# Reshaping a minibinder against a cupin protein

A tryptophan in a proline-rich loop marks this site on the target, a cupin domain-containing protein from a Deltaproteobacteria bacterium. The binder is an 87-residue miniprotein that meets it with two helices.

Target sequence: MKFIRLYSGDDGQSHFEELERSEGSALFSKLESATAVVFKNDPAPHLVEWHPAPRRQYMITLSGSVDIRIADGTVKTFGPGDVLLAEDLTGQGHTAVAKNWVRAFVHLD

Starting binder: GEEDLSPEEREQQRQNDREDLEENAEASRRAIEATREQIERNRQALEEEEDEKKAAIIRKAISNRTAALALAQARLARVQEKLKEYQ

Modelled complex:
């Protein structure tokens, strides 16, 4: 299971940070406020061009997958049970390549 | 692929794509404004910085963010053009 933070660096590019699972017990036990939950289904494979995150949000893949690419060429695949904390609100952002992707977005702001 | 989709699934995908473009446009506008503000803060910090190693780091950040700003502006224009297909 992946739990990855995606954030904007001072270089104008997005970066991945793997959240610490053993020290993340406080993270998993932390109560957080959210403003909305939305479930989305993309039945067709597609590419979403470079964009920053529209807001701070969790993305949780429920079925299918999405590949998230950042500027240095690194790609991480989010399958069922994987969690992305998307916080790359500025800069070039990332791309997404989805296939049969069902996910929940939890809006944090 | 897409030829296997029902008419309802094709319409759902089209709506998802339009919503993604609308969110991308709004996020791009916010990112453009935030990046301009960051560049201005960097320029102010650069004017007061006396350590040449630190000044070089600030100059690089300005350069990188200026390039990213131009790309974000071009992206917004492309997204707005694509949104015309969803009228």
């Amino acid at each position: 299971m992946k739990f990855i933070r995606l954030y904007s660096g001072d270089d104008g590019q997005s970066h991945f940070e793997e959240l610490e699972r053993s020290e993340g017990s406080a993270l998993f036990s932390k109560l957080e406020s959210a403003t909305a939950v939305v479930f989305k289904n993309d039945p067709a494979p597609h590419l979403v061009e470079w964009h920053p995150a529209p807001r701070r949000q969790y993305m949780i893949t429920l079925s299918g997958s999405v590949d998230i690419r950042i500027a240095d060429g690194t790609v991480k695949t989010f399958g069922p049970g994987d969690v992305l904390l998307a916080e790359d609100l500025t800069g070039q952002g990332h791309t997404a390549v989805a296939k049969n992707w069902v996910r929940a977005f939890v809006h944090l702001d | 692929g897409e030829e296997d989709l029902s008419p309802e699934e094709r319409e759902q995908q089209r709506q998802n794509d339009r919503e993604d473009l609308e969110e991308n446009a709004e996020a791009s506008r916010r990112a453009i404004e935030a990046t301009r503000e960051q560049i201005e803060r960097n320029r102010q910090a650069l004017e007061e910085e006396e350590d040449e190693k630190k000044a070089a780091i600030i100059r690089k950040a300005i350069s990188n963010r200026t390039a990213a700003l131009a790309l974000a502006q071009a992206r917004l224009a492309r997204v707005q053009e694509k949104l015309k297909e969803y009228q």

All structures here are computed rather than measured, as is every verdict on whether a swap helps, harms or leaves binding alone. Swaps are always in the binder, and each design is built on and compared with the best design so far.

## Design 1

What does Q12F do in the first helix? The predicted effect is neutral, and the swap is not kept. Neither the polar glutamine nor the aromatic phenylalanine makes lasting contact with the target.

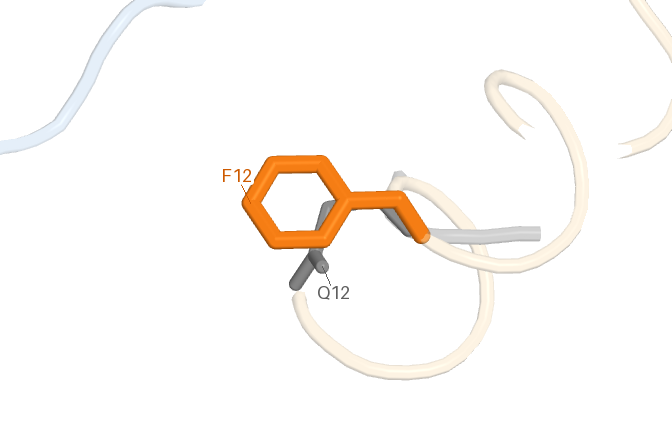
Q12F, with the old binder laid onto the new pose, the old side chain gray and the new one orange; target residues, blue elsewhere, are too distant to be drawn. These views use one predicted model apiece and draw its polar contacts as dashes; the text counts only contacts that most of the models share.

## Design 2

How does A61R+N64K+L71S fare in the second helix? It ranks level with the start and is set aside. Where alanine only grazes the target's D10, R61 rests against it and forms a salt bridge. K64 lies against target D11 as asparagine does, and position 71 still just brushes target Q92. The new charge pair brings no net gain in this combination.

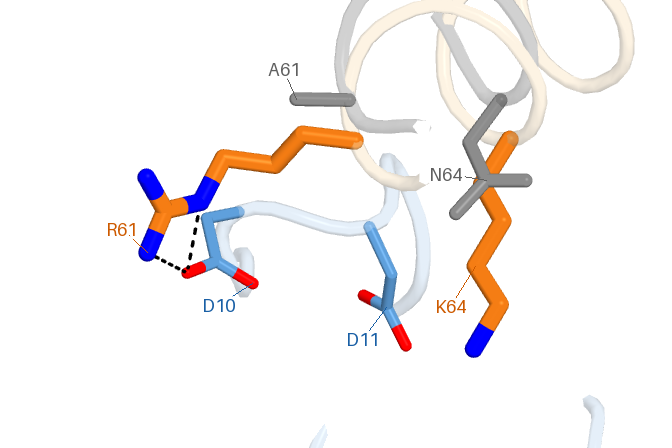
N64K and A61R with target D10 and D11.

## Design 3

What if N64Y puts a ring beside those aspartates? The ranking is essentially unchanged, so the start stays. Tyrosine extends the contact from target D11 to D10 as well, and binder E9 settles against target P43, but the extra contact gives no clear advantage.

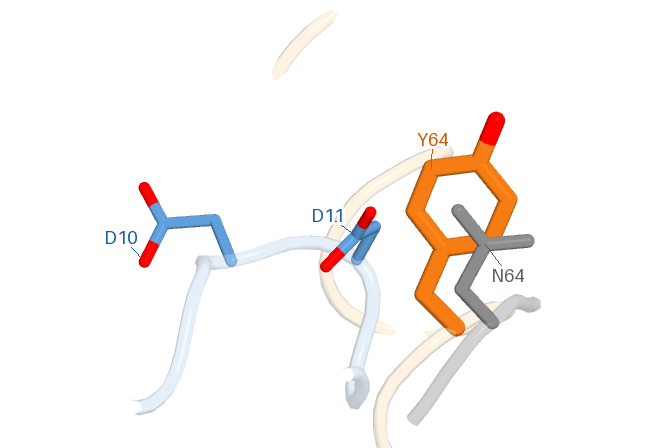
N64Y with target D10 and D11.

## Design 4

What comes of changing both helices with N16S+R75V+K82E? The set is predicted to impair binding severely and is dropped. In the start, N16 hydrogen-bonds to target D42 and the backbone of N41, R75 leans on target H51, and K82 has no stable partner. The variant cannot be placed reliably on the target. Serine may be too short to keep the asparagine's bonds, but no single swap can be blamed.

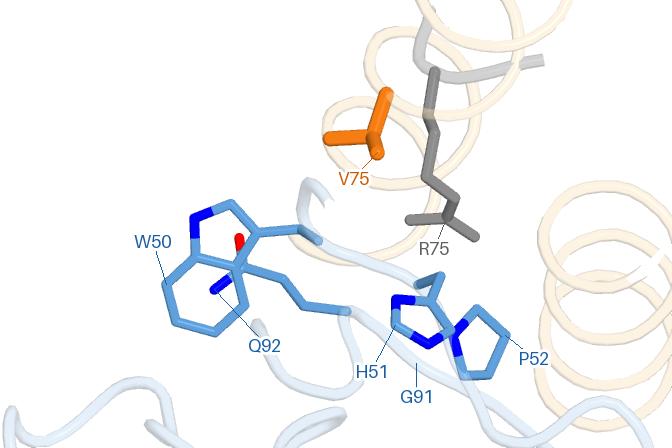
R75V, laid onto the earlier design's pose, with target W50, H51, P52, G91 and Q92.

## Design 5

Does a larger hydrophobic side chain, A61I, make a difference? It outperforms the start in silico and becomes the best design so far. Alanine skims target D10 and isoleucine holds no consistent contact, so local contacts do not explain the gain. Elsewhere, binder R75 gains hydrogen bonds to the backbone of target G91 and Q92, and binder E9 meets target P43, while binder D20 loses its salt bridge to target K40. The binder may be seated a little differently.

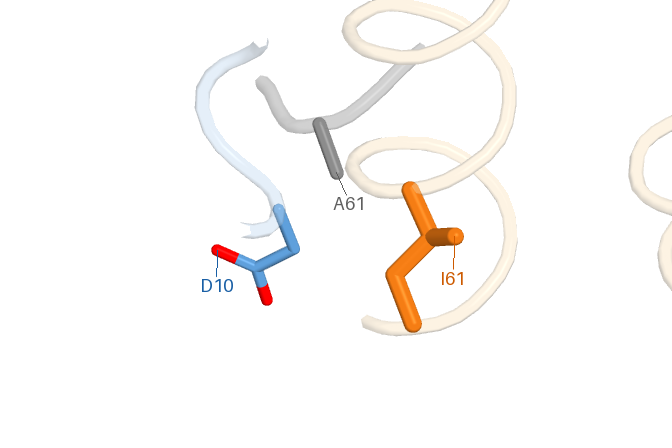
A61I with target D10.

## Design 6

What happens with T35L in the first helix? The design ranks lower, and threonine stays. T35 lightly touches target T90, whereas leucine finds no regular partner. The D20 bridge to target K40 returns, but binder Q13, N64 and R75 lose their packing against target A44, D11 and H51, respectively. Such scattered losses suggest a shift of the whole binder.

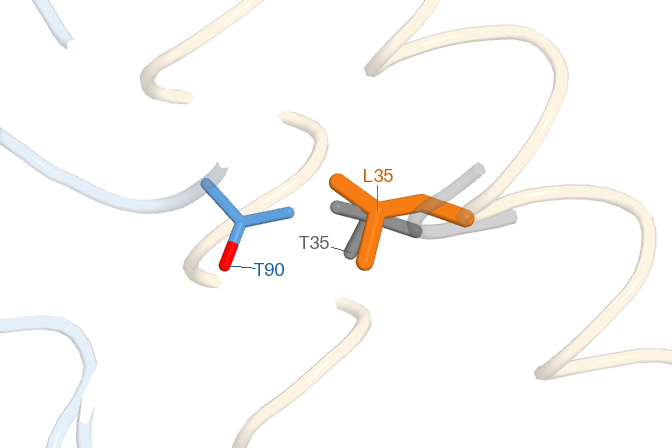
T35L with target T90.

## Design 7

Does removing a charge with E9Q matter? Predicted binding holds steady, and the swap is not adopted. Glutamine lies against target P43 just as glutamate does, and binder D20 regains its bridge to target K40. The proline contact probably depends on the shape these side chains share more than on charge.

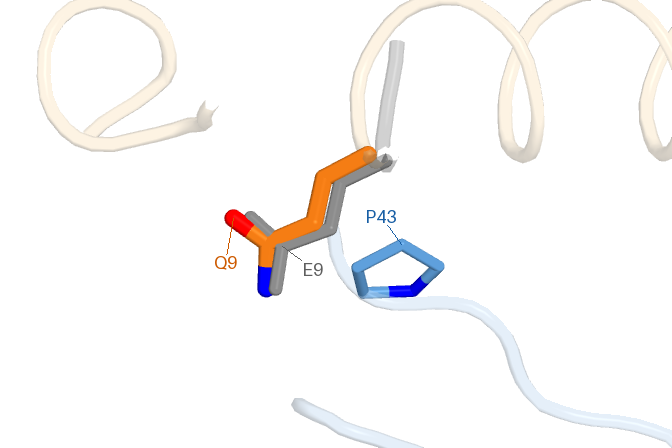
E9Q with target P43.

## Design 8

How does the first helix take an aromatic ring at A27F? The predicted effect is strongly negative, and the swap is discarded. Alanine's methyl group sits against target P54, while with phenylalanine no dependable binding arrangement emerges. The helix likely passes too close to the target loop to admit a ring.

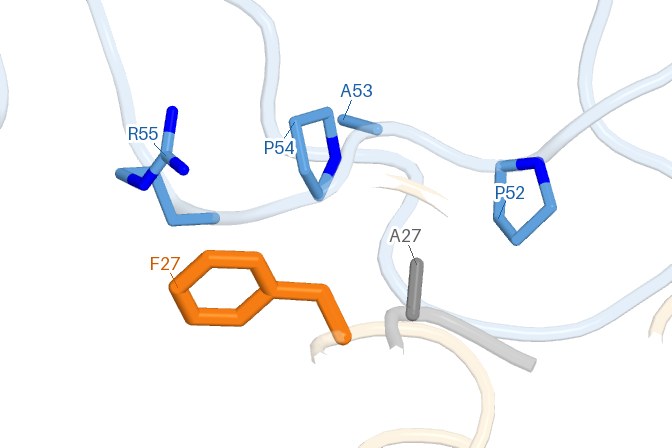
A27F with target P52, A53, P54 and R55.

## Design 9

What follows when N16H trades one polar side chain for another? It underperforms in silico, so asparagine remains. The hydrogen bonds to target N41 and D42 vanish, and histidine makes no lasting contact instead. Binder L5 and E9 also leave target P43, and binder Q13 loses its bond to the backbone of target A44. The small amide, able to both donate and accept hydrogen bonds, seems to anchor this end of the helix.

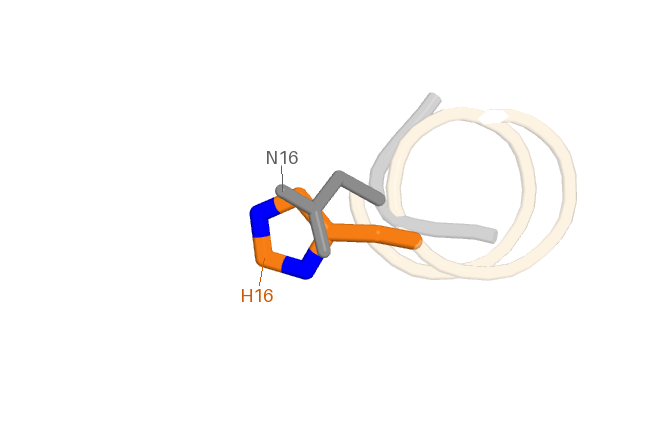
N16H, with the old binder laid onto the new pose and no target residue near enough to draw.

## Design 10

What about a flexible side chain, as in A27M? It ranks far lower and is rejected. In place of alanine's fit against target P54, there is no trustworthy model of the complex. Since flexible methionine and rigid phenylalanine both fare badly, size is the likely problem.

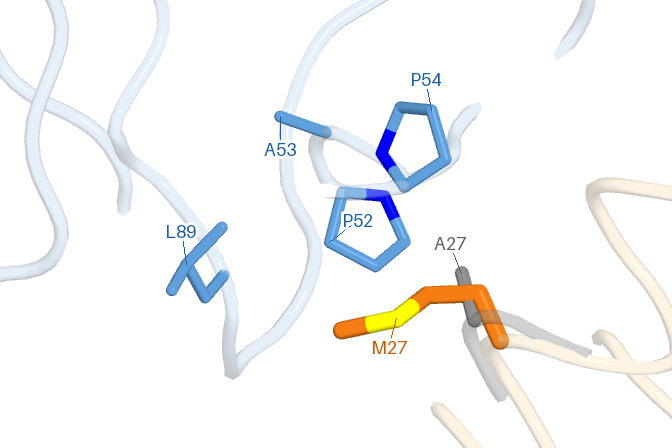
A27M with target P52, A53, P54 and L89.

## Design 11

What does A31W do one helical turn along? It is predicted to impair binding and is not kept. Alanine only brushes target L89 and T90, while tryptophan presses against T90. Binder D20 recovers its bridge to target K40, but N64 comes off target D11 and R75 loses its bond to the backbone of target Q92. The bulky ring may push the second helix out of position.

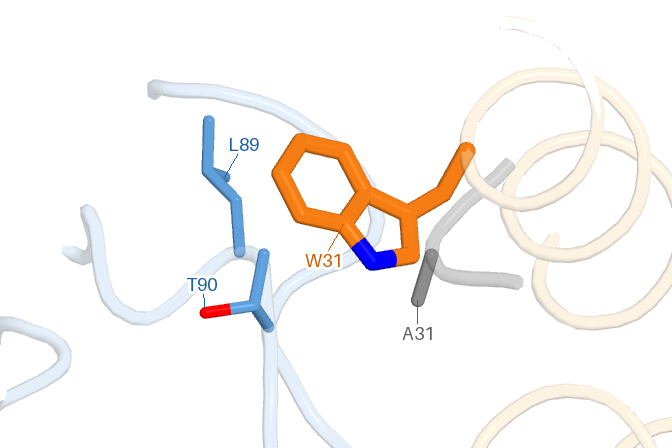
A31W with target L89 and T90.

## Design 12

Where does S28T+A31G+R75N land? It ranks far higher and becomes the best design so far, with A61I retained. T28 just reaches target P52, where serine has no steady contact, and G31 skims target L89 and T90 as alanine does. R75 bonds to the backbone of target W50, G91 and Q92 and lies against H51, P52 and Q92, yet N75 merely grazes W50 and Q92.

Meanwhile, binder A68 comes to rest on target G12, and binder E9 leaves target P43. Smaller residues at 31 and 75 may let the helices settle closer, though no swap is tested alone and the contacts hardly account for so large a gain.

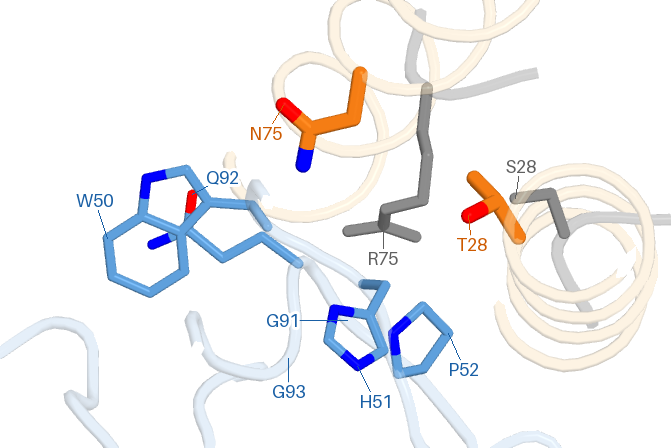
R75N and S28T with target W50, H51, P52, G91, Q92 and G93.

## Design 13

How does Q12F behave on this new background? Its predicted effect is again neutral, and it is left out. This time phenylalanine lies against target P43, while glutamine has no stable partner. Aromatic rings often pair well with proline, but this contact appears to add little.

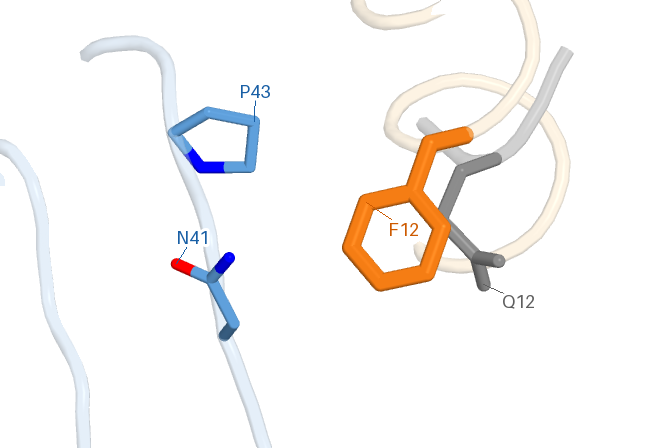
Q12F with target N41 and P43.

## Design 14

What if N64G removes a side chain altogether? The swap is predicted to improve binding and is carried forward. Asparagine sits against target D11, which glycine scarcely reaches. That contact seems dispensable, and glycine may give the target's aspartate loop more room. Simple crowding is an incomplete explanation, however, since the larger lysine and tyrosine are tolerated in the starting binder.

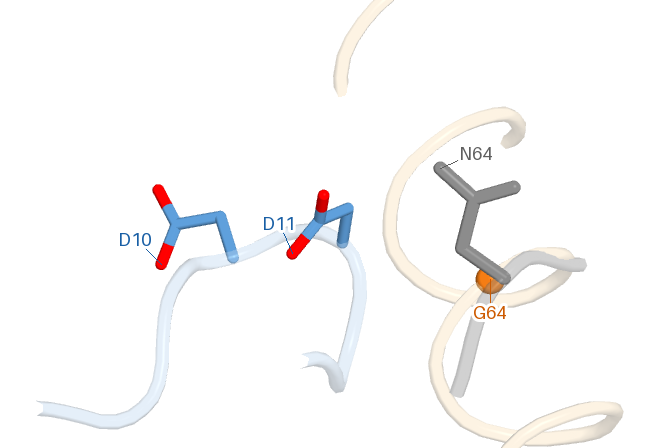
N64G with target D10 and D11.

## Design 15

What does another glycine, A34G, do in the first helix? The design ranks about the same, and alanine stays. Either residue makes only glancing contact with target T90. Binder T35 gains a bond to the backbone of target G91, and binder Q38 and N75 meet target T90 and W50, respectively. Glycine's usual cost to helix stability might offset these additions.

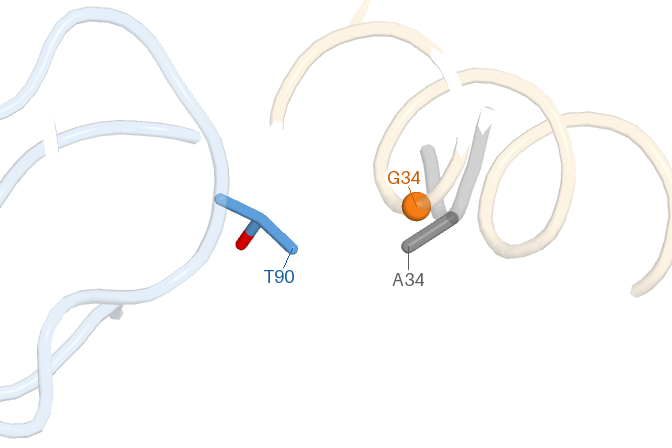
A34G with target T90.

## Design 16

How does R78N play out in the second helix? It performs on a par in silico and is not adopted. Arginine lies along target E49, forms a salt bridge with it and bonds to the backbone of W50. Asparagine offers only a hydrogen bond to E49, but binder K82 takes up a salt bridge with that glutamate, which may compensate.

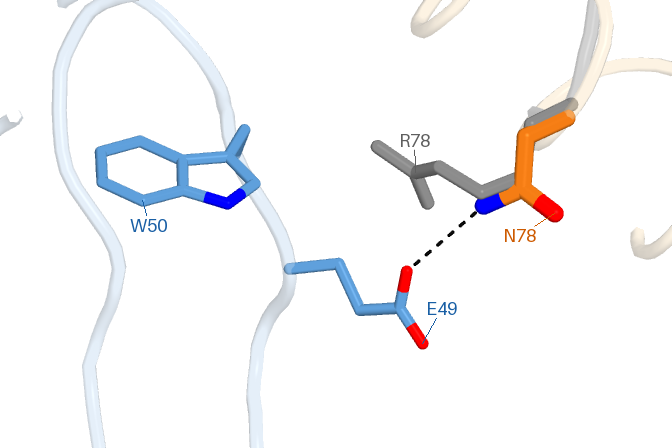
R78N with target E49 and W50.

## Design 17

What is the result of T28H+N75R+R78K? Predicted binding is little changed, so the best design so far stands. Where threonine grazes target P52, H28 bonds to the backbone of W50 and nestles against H51, P52 and Q92. R75 turns asparagine's faint contacts into packing with target W50 and a hydrogen bond to Q92. Binder Q13 and A27 also reach target D42 and P52, respectively. K78, however, loses arginine's hold on target E49 and W50, so gains and losses may cancel.

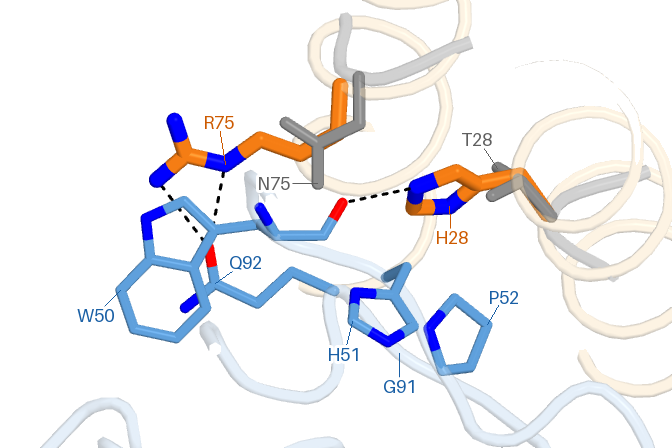
T28H and N75R with target W50, H51, P52, G91 and Q92.

## Design 18

How does the more hydrophobic Q13F+A68V+R78L compare? It underperforms badly in silico and is dropped. The swaps replace binder Q13, which bonds to the backbone of target A44; A68, which sits on target G12; and R78, which engages target E49 and W50. No reliable placement is found for the variant. Lost polar bonds and crowding by the branched valine are both plausible causes, but they cannot be separated.

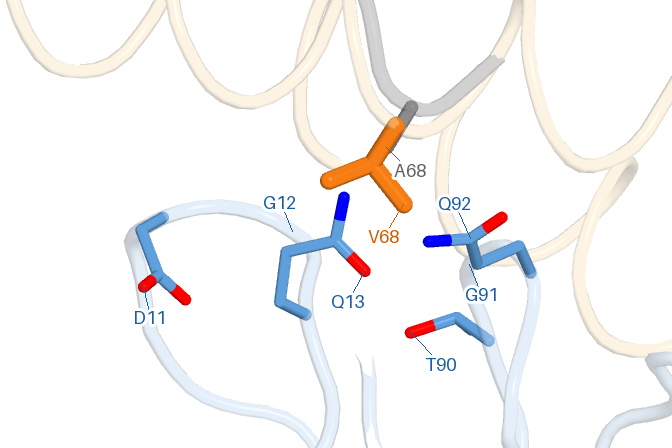
A68V, laid onto the earlier design's pose, with target D11, G12, Q13, T90, G91 and Q92.

## The best design and what the target wants

Design 14 is the best overall. It carries S28T+A31G+A61I+N64G+R75N, ranks far above the start and has a confidently predicted interface.

Final binder: GEEDLSPEEREQQRQNDREDLEENAEATRRGIEATREQIERNRQALEEEEDEKKAAIIRKIISGRTAALALAQANLARVQEKLKEYQ

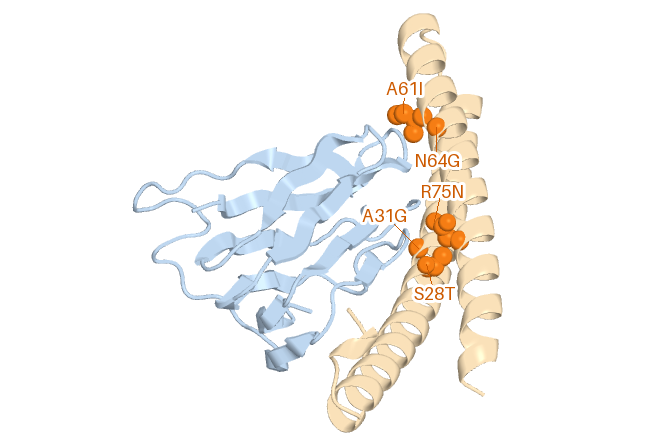
The whole final complex, with the target pale blue, the binder pale orange and the side chains that differ from the start as orange spheres.

Along the binder's first helix, the predictions favor polar anchors and a close fit. The clearest preferences are asparagine at 16, bonding to target N41 and D42, and a small alanine at 27 against target P54. In the final model, binder Q13 and R30 bond to the backbone of target A44 and P54, while the acidic D20 and E23 pair with target K40 and R55. Binder L5 and E9 cover target P43, and N24 meets target H51. Most of these supporting positions are not tested individually.

On the second helix, I61 now rests on target D10, with which R65 forms a salt bridge. A68 fits against target G12 and L71 against target Q92. R78 engages target E49 and W50, although asparagine does about as well there with K82 nearby. The predictions favor isoleucine at 61, glycine at 64 and, as a group, T28, G31 and N75.

They disfavor bulky residues at 27 and 31, leucine at 35, histidine at 16, and the combinations N16S+R75V+K82E and Q13F+A68V+R78L. Added contacts often leave the ranking unchanged. The models favor a binder that keeps its polar anchors and stays compact where its helices pass the target's loops.